User: Which surface of the target does this minibinder cover? The target is a two-component system response regulator from Azospirillum, possibly just one domain of it.

Target: MRPAPASATIAIVEDDPIVRNSLGSLIRSFGYRISLFACAEDFLGSPPEGVGCLISDITMPGMSGLDLQIAVKARMPEMPVLLLTAFPDPRIRDRAMASGARMFLEKPVDPDDLQTILQRILRERDQT

Starting binder: MDSKEVKKLVKELKKKVKEVLKNEKISEQKRKDIKELSELMEEKEKEGKVSKDAVISPLYYINRNP

Here is the predicted structure of the unmutated complex.
Amino acid sequence: MRPAPASATIAIVEDDPIVRNSLGSLIRSFGYRISLFACAEDFLGSPPEGVGCLISDITMPGMSGLDLQIAVKARMPEMPVLLLTAFPDPRIRDRAMASGARMFLEKPVDPDDLQTILQRILRERDQT
Amino acid sequence: MDSKEVKKLVKELKKKVKEVLKNEKISEQKRKDIKELSELMEEKEKEGKVSKDAVISPLYYINRNP
Repeated sequence: MRPAPASATIAIVEDDPIVRNSLGSLIRSFGYRISLFACAEDFLGSPPEGVGCLISDITMPGMSGLDLQIAVKARMPEMPVLLLTAFPDPRIRDRAMASGARMFLEKPVDPDDLQTILQRILRERDQT
Repeated sequence: MDSKEVKKLVKELKKKVKEVLKNEKISEQKRKDIKELSELMEEKEKEGKVSKDAVISPLYYINRNP
């Protein structure tokens, strides 16, 4: 197992506490630090330092993950954002990618695929 | 996914939680995580609001090696 990079934190925005905690535990098991948020507003109100990637559900009460992506792009344009949805819709996918989301993924995301995606994203950030 | 499929998956999750918690070789962090997830699942079941993702996501974590 590769040692976890000390500077890599993955922020997770998810309103379902079971999904939020289990996804957080899974990503921690990949060797990353995690920061968990129950809603998009809480993330924007106190964004943690050192976040290498933001993962957000699209469909949430209040501010949606697409709204969050747009706000993050405006405030933190270098932060990669992965958007997750149980109900992929090509129009929403097109809007997400046009707004600068790094990827648009269907839930539930296969753990090995997610690990590979995160490794690639963080490697790319290190090479810039 | 209908109610019957979710109930089947909840039953599978509960069985897996019991099996894994009997395994003394899992890490302390994984044991803590699984206990917490089990408690959240029981609360969510009382509310009748368990989604497919709320069952599959824990299973993905529980089924991985520590």

Reply: The binder's second and third helices cover the target helix bearing I18, S22, L26 and R28, along with a neighbouring patch around target P108 and P111. All structures and binding changes here are computational predictions, not observations. Each variant alters the incumbent, meaning the best binder so far.

User: What happens with D to T at position 53 and Y to L at position 60?

Reply: In the third helix, D53 touches target V19 and forms a salt bridge with K107, while Y60 rests on target P108 and P111. The pair is predicted to improve binding and is carried forward. T53 still touches target K107 and L60 covers both prolines, though binder R64 leaves target L26. Apparently neither that salt bridge nor the aromatic ring is essential.

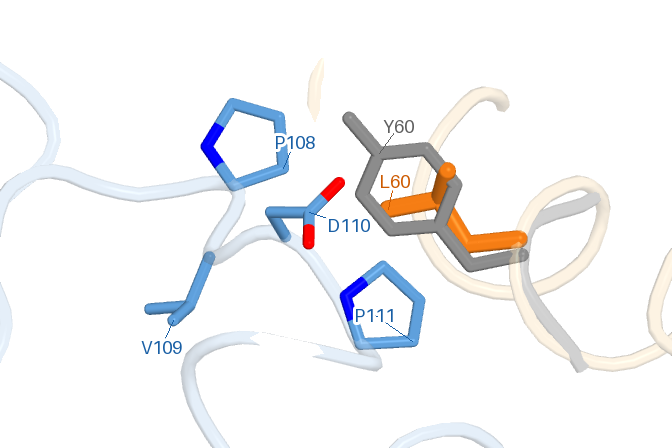
Y to L at position 60 beside target P108 and P111, with the old side chain gray, the new one orange and target residues blue. In every panel, a dashed line is a polar contact in that particular model; only those that persist from model to model count as bonds in the text.

User: What about L to Q at position 40 with K to E at position 44?

Reply: Both second-helix residues touch target I18, and L40 also meets target P17 and N21. This variant scores far below the incumbent, with no reliable placement on the target. Losing leucine's nonpolar cover may contribute, as may reversing the charge at position 44.

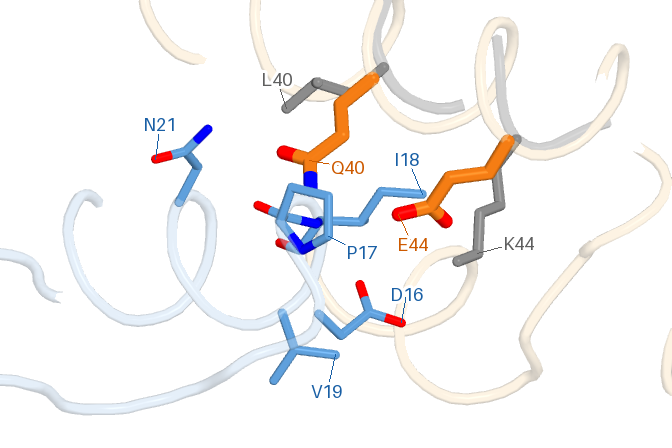
L to Q at position 40 and K to E at position 44, overlaid on the incumbent's pose near target P17, I18 and N21.

User: And S to L at position 51, A to P at position 54 and Y to F at position 61?

Reply: Loop residue S51 grazes target D16, A54 sits against target I18, and Y61 meets target S25 and L26. Together the substitutions are predicted to impair binding severely. No dependable complex emerges. Proline could distort the third helix, but its effect is not isolated.

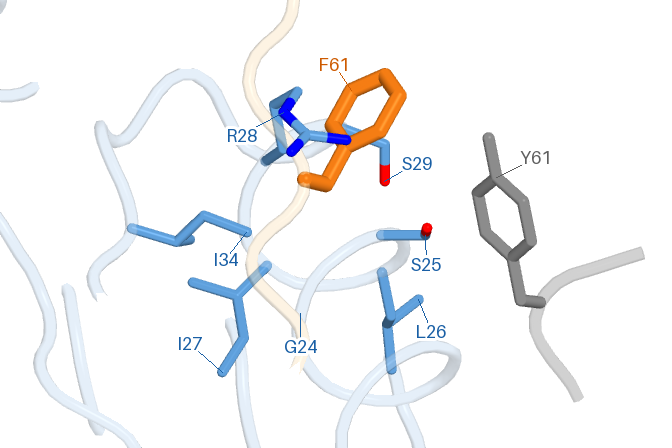
Y to F at position 61, overlaid on the incumbent's pose near target S25 and L26.

User: How about L to R at position 37 and L to Y at position 60?

Reply: L37, in the second helix, lies against target N21 and S22, and L60 covers the target's P108 and P111. The pair is predicted to be highly damaging, leaving the binding geometry uncertain. Since the starting binder accommodates Y60, the long, charged arginine is the likelier cause.

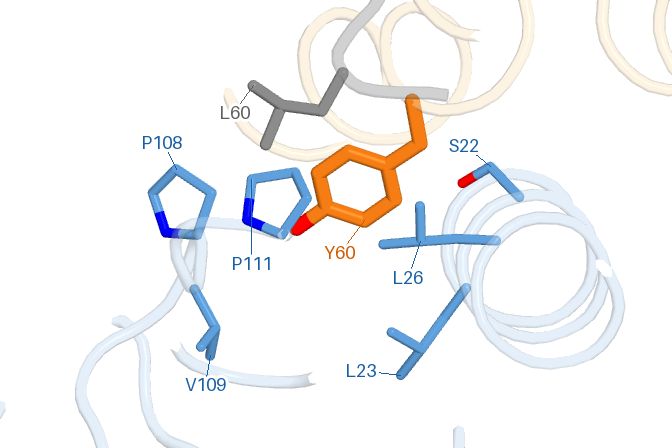
L to Y at position 60, overlaid on the incumbent's pose near target P108 and P111.

User: What follows from P to L at position 58 and R to F at position 64?

Reply: P58 touches target I18 and S22. Loop residue R64 meets target P111, with a salt bridge to D112 and a hydrogen bond to Q115. The variant is expected to enhance affinity and becomes the incumbent. F64 gives up those polar bonds and lies against target L26, F30 and P111, while L58 only brushes target S22, which loses its hydrogen bond to binder S57. The ring may suit this nonpolar patch, and removing proline may steady the third helix.

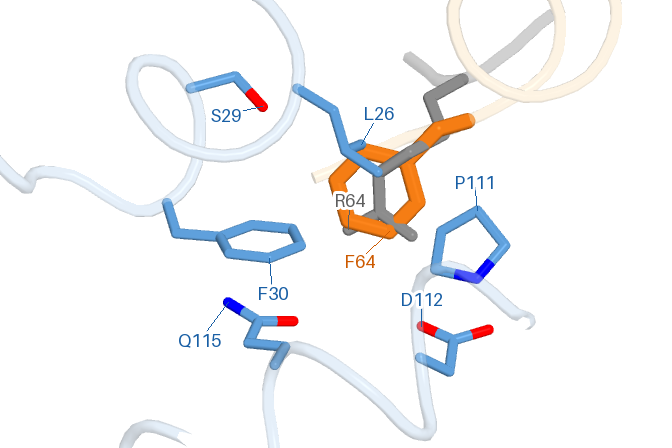
R to F at position 64 among target L26, F30, P111 and D112.

User: And D to P at position 33 with L to M at position 40?

Reply: D33 has a hydrogen bond to target S25 and a salt bridge to R28, while L40 covers target P17 and I18. This variant scores far below the incumbent. Both new residues merely skim the target, and the aspartate's bonds disappear. Proline may also disturb the second helix.

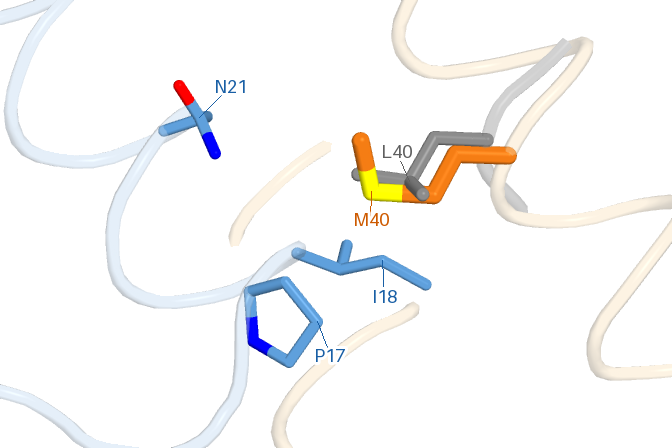
L to M at position 40 beside target P17, I18 and N21.

User: What about V to A at position 55, S to T at position 57 and Y to F at position 61?

Reply: Along the third helix, V55 has no lasting target contact, S57 grazes target V19, S22 and P108, and Y61 meets target S25 and L26. The combination is predicted to be advantageous, and all three substitutions are kept. T57 settles against target S22, F61 retains the tyrosine's partners, and binder V50 and L58 now reach target I18. A55 still makes no lasting contact. A snugger fit is plausible, though no single substitution can take the credit.

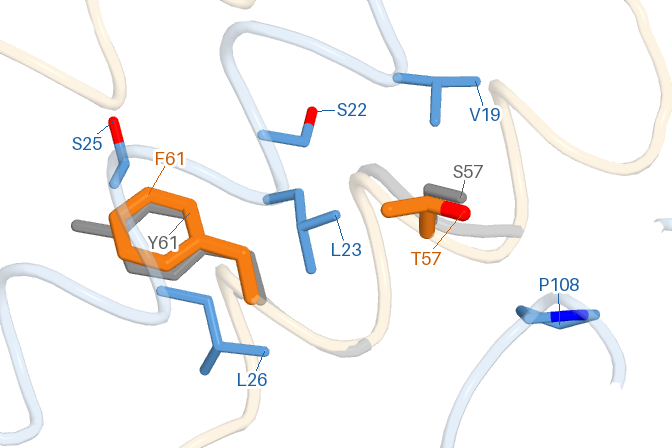
Y to F at position 61 and S to T at position 57 near target S22, S25 and L26.

User: How do E to Q at position 12 and S to T at position 51 fare?

Reply: E12, in the first helix, makes no consistent target contact, and S51 brushes target D16. The pair is predicted to be tolerated, with no clear gain, so the incumbent stays. Contacts are unchanged, as seems reasonable for mild substitutions outside the core interface.

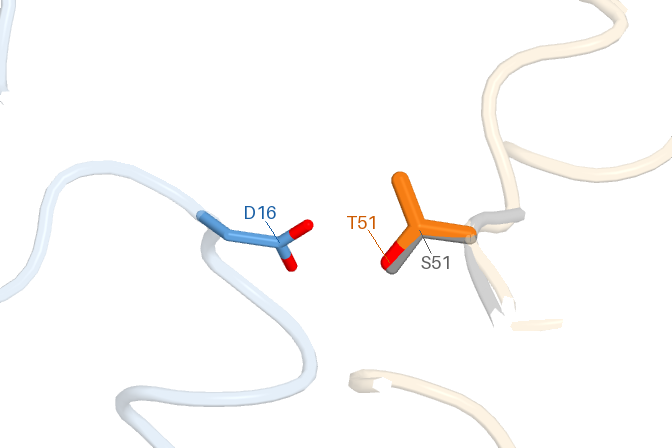
S to T at position 51 beside target D16.

User: And K to Q at positions 7 and 44, with S to T at position 51?

Reply: K7, in the first helix, has no regular target partner, K44 touches target I18, and S51 grazes target D16. The variant scores about level with the incumbent and is not adopted. Q44 meets target P17 and I18, while binder T57 shifts from target S22 to L23. The positive charge at position 44 seems dispensable.

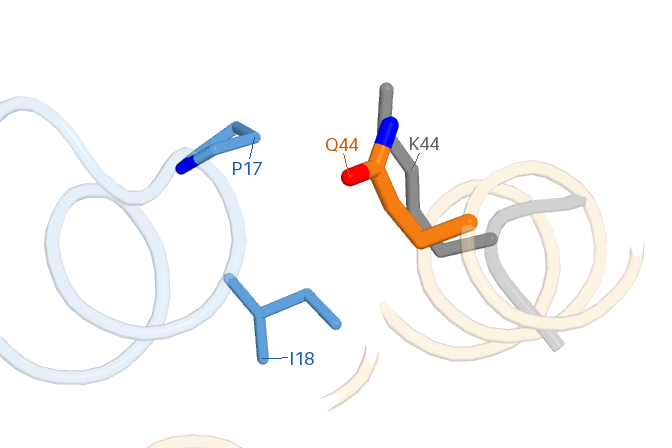
K to Q at position 44 beside target P17 and I18.

User: What happens with V to Y at position 50 and L to T at position 58?

Reply: V50, in a loop, and L58 both lean on target I18. The pair is expected to reduce affinity sharply. Y50 keeps that contact, but T58 trades it for a hydrogen bond to target S22. The bond may be a poor exchange for nonpolar packing, or tyrosine may be too bulky.

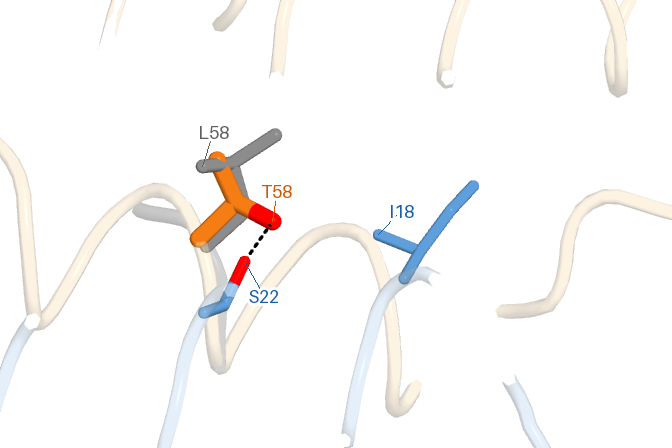
L to T at position 58 near target I18 and S22.

User: What about V to A at position 50, L to D at position 58 and F to L at position 61?

Reply: V50 and L58 cover target I18, and F61 rests on target S25 and L26. The set is predicted to be very damaging, and no trustworthy bound arrangement results. Shrinking two nonpolar side chains while placing a charge near target I18 probably undermines the packing.

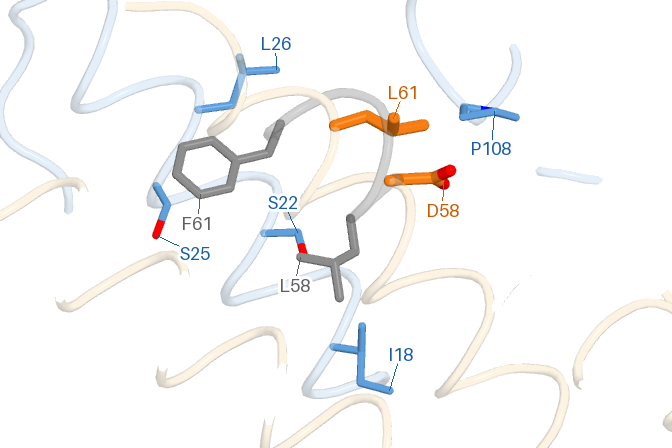
L to D at position 58 and F to L at position 61, overlaid on the incumbent's pose near target I18, S22 and L26.

User: And L to G at position 58 with F to I at position 61?

Reply: L58 contacts target I18, and F61 contacts target S25 and L26. This variant scores far below the incumbent. G58 only skims target S22, I61 meets target S22 and L26, and binder L37 loses target N21 and S22. Glycine removes a side chain, and both replacements may make the helix fit less well.

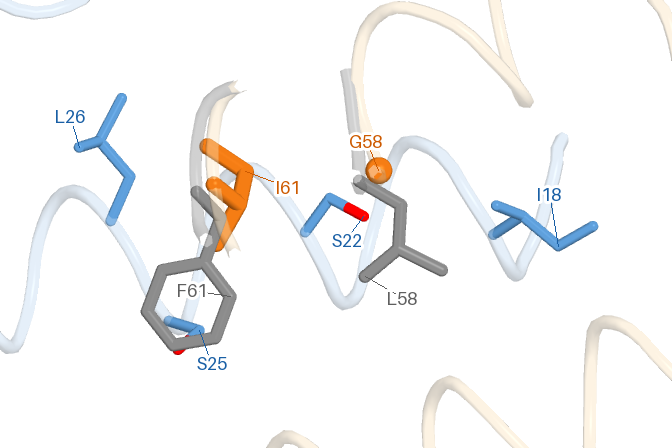
F to I at position 61 and L to G at position 58 near target I18, S22, S25 and L26.

User: How about L to V at position 60 and F to Y at position 61?

Reply: L60 spans target P108 and P111, beside F61 on target S25 and L26. The pair is predicted to impair binding greatly. V60 loses target P108. Y61 reaches target S22, L23, L26 and both prolines, and hydrogen bonds to the backbone of target V109, while binder T57 loses target S22. These contacts do not readily explain so large a drop. Earlier incumbents accommodate Y61, so the shorter valine or the tyrosine's new surroundings may matter.

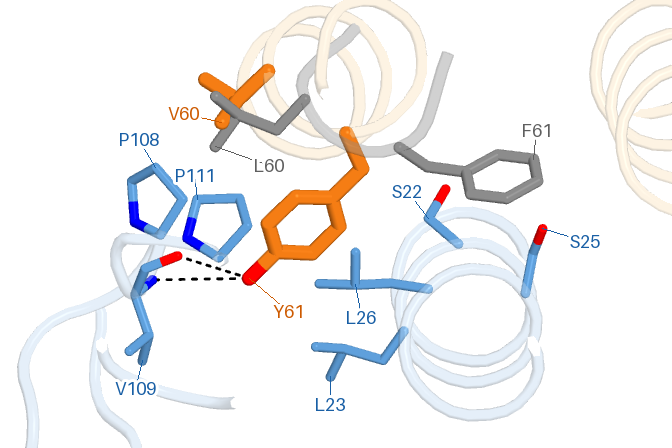
F to Y at position 61 and L to V at position 60 near target L26, P108, V109 and P111.

User: What do M to F at position 41 and P to Y at position 66 do?

Reply: M41, in the second helix, lightly touches target I18, and the terminal P66 grazes target S29. The variant is expected to reduce affinity substantially. F41 remains marginal and Y66 finds no stable partner. Binder D33 loses target S25 and binder Q29 loses target R28, while binder N65 gains a hydrogen bond to target S29. The second helix may have shifted unfavorably.

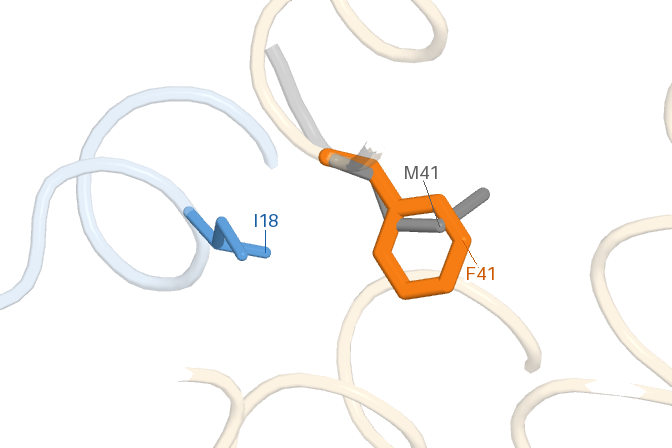
M to F at position 41 beside target I18.

User: And K to Q at position 44 with I to Q at position 56?

Reply: K44 touches target I18, and I56, in the third helix, touches target P108. The pair is predicted to be tolerated without clear benefit, leaving the incumbent in place. Each glutamine keeps its predecessor's contact, suggesting that its methylene groups supply enough packing.

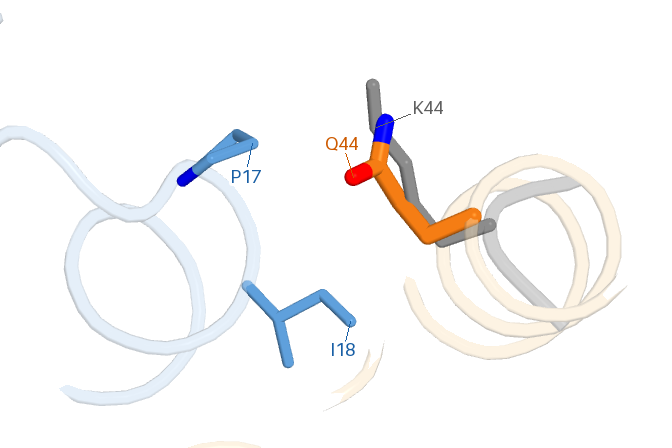
K to Q at position 44 near target P17 and I18.

User: What about T to W at position 57 and L to F at position 60?

Reply: T57 sits on target S22, and L60 on target P108 and P111. This variant scores far below the incumbent. W57 reaches target V19, L23, L26, P108, V109 and L114, and F60 keeps both prolines, but binder L58 loses target I18. Despite the wider reach, the added bulk may wedge the helix out of position.

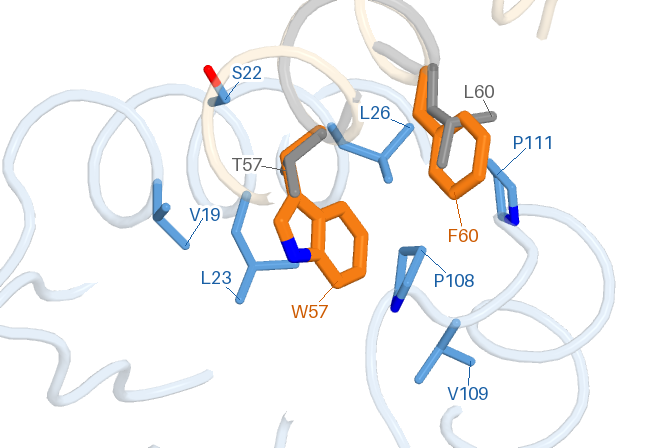
T to W at position 57 and L to F at position 60 among target V19, L23, P108 and P111.

User: How do L to G at position 37 and F to L at position 64 fare?

Reply: L37 meets target N21 and S22, and F64 covers target L26, F30 and P111. The pair is predicted to impair binding. G37 merely brushes target N21, and L64 retains only target L26. Both smaller residues probably leave useful surface uncovered.

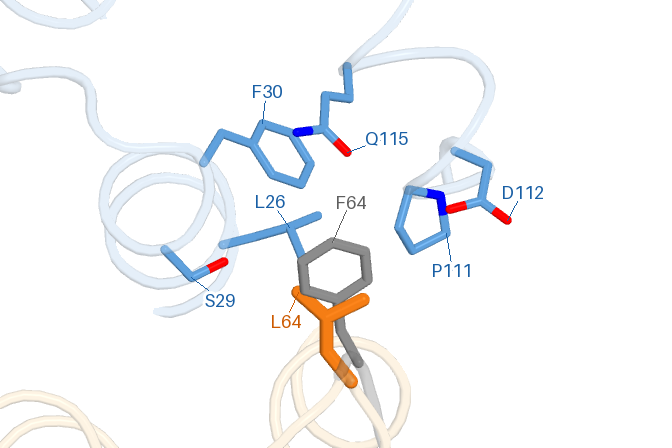
F to L at position 64 near target L26, F30 and P111.

User: Which design is best overall?

Reply: It carries D to T at position 53, V to A at 55, S to T at 57, P to L at 58, Y to L at 60, Y to F at 61 and R to F at 64. It scores far above the starting binder, and its interface is predicted with confidence.

Final binder: MDSKEVKKLVKELKKKVKEVLKNEKISEQKRKDIKELSELMEEKEKEGKVSKTAAITLLLFINFNP

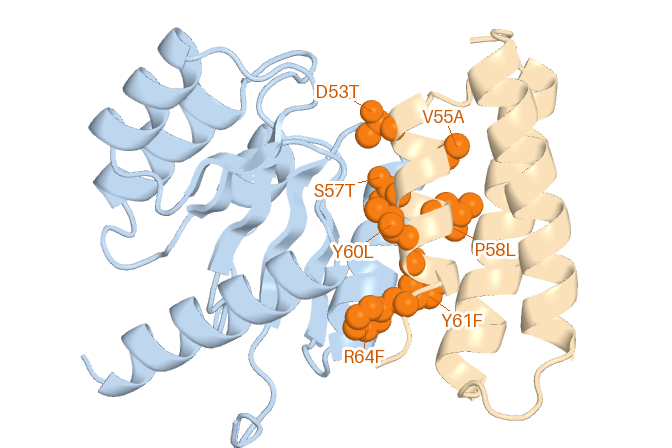
The whole final complex, with the target pale blue, the binder pale orange and side chains that differ from the start as orange spheres.

User: What does this target want from a binder?

Reply: The predictions favor nonpolar side chains of fitting size, although grouped substitutions make each preference an inference. Binder L40, V50, A54 and L58 surround target I18, while binder L37 and a compact T57 lie against target S22. Binder L60 spans target P108 and P111, and the rings of binder F61 and F64 cover the patch around target L26. Binder D33 supplies a polar anchor to target S25 and R28, and binder positions 44 and 56 accept glutamine.

The predictions argue against proline or glycine in the contacting helices, polar or charged replacements for the leucines at 37, 40 and 58, extra bulk at 41, 50 or 57, and smaller side chains at 60, 61 or 64.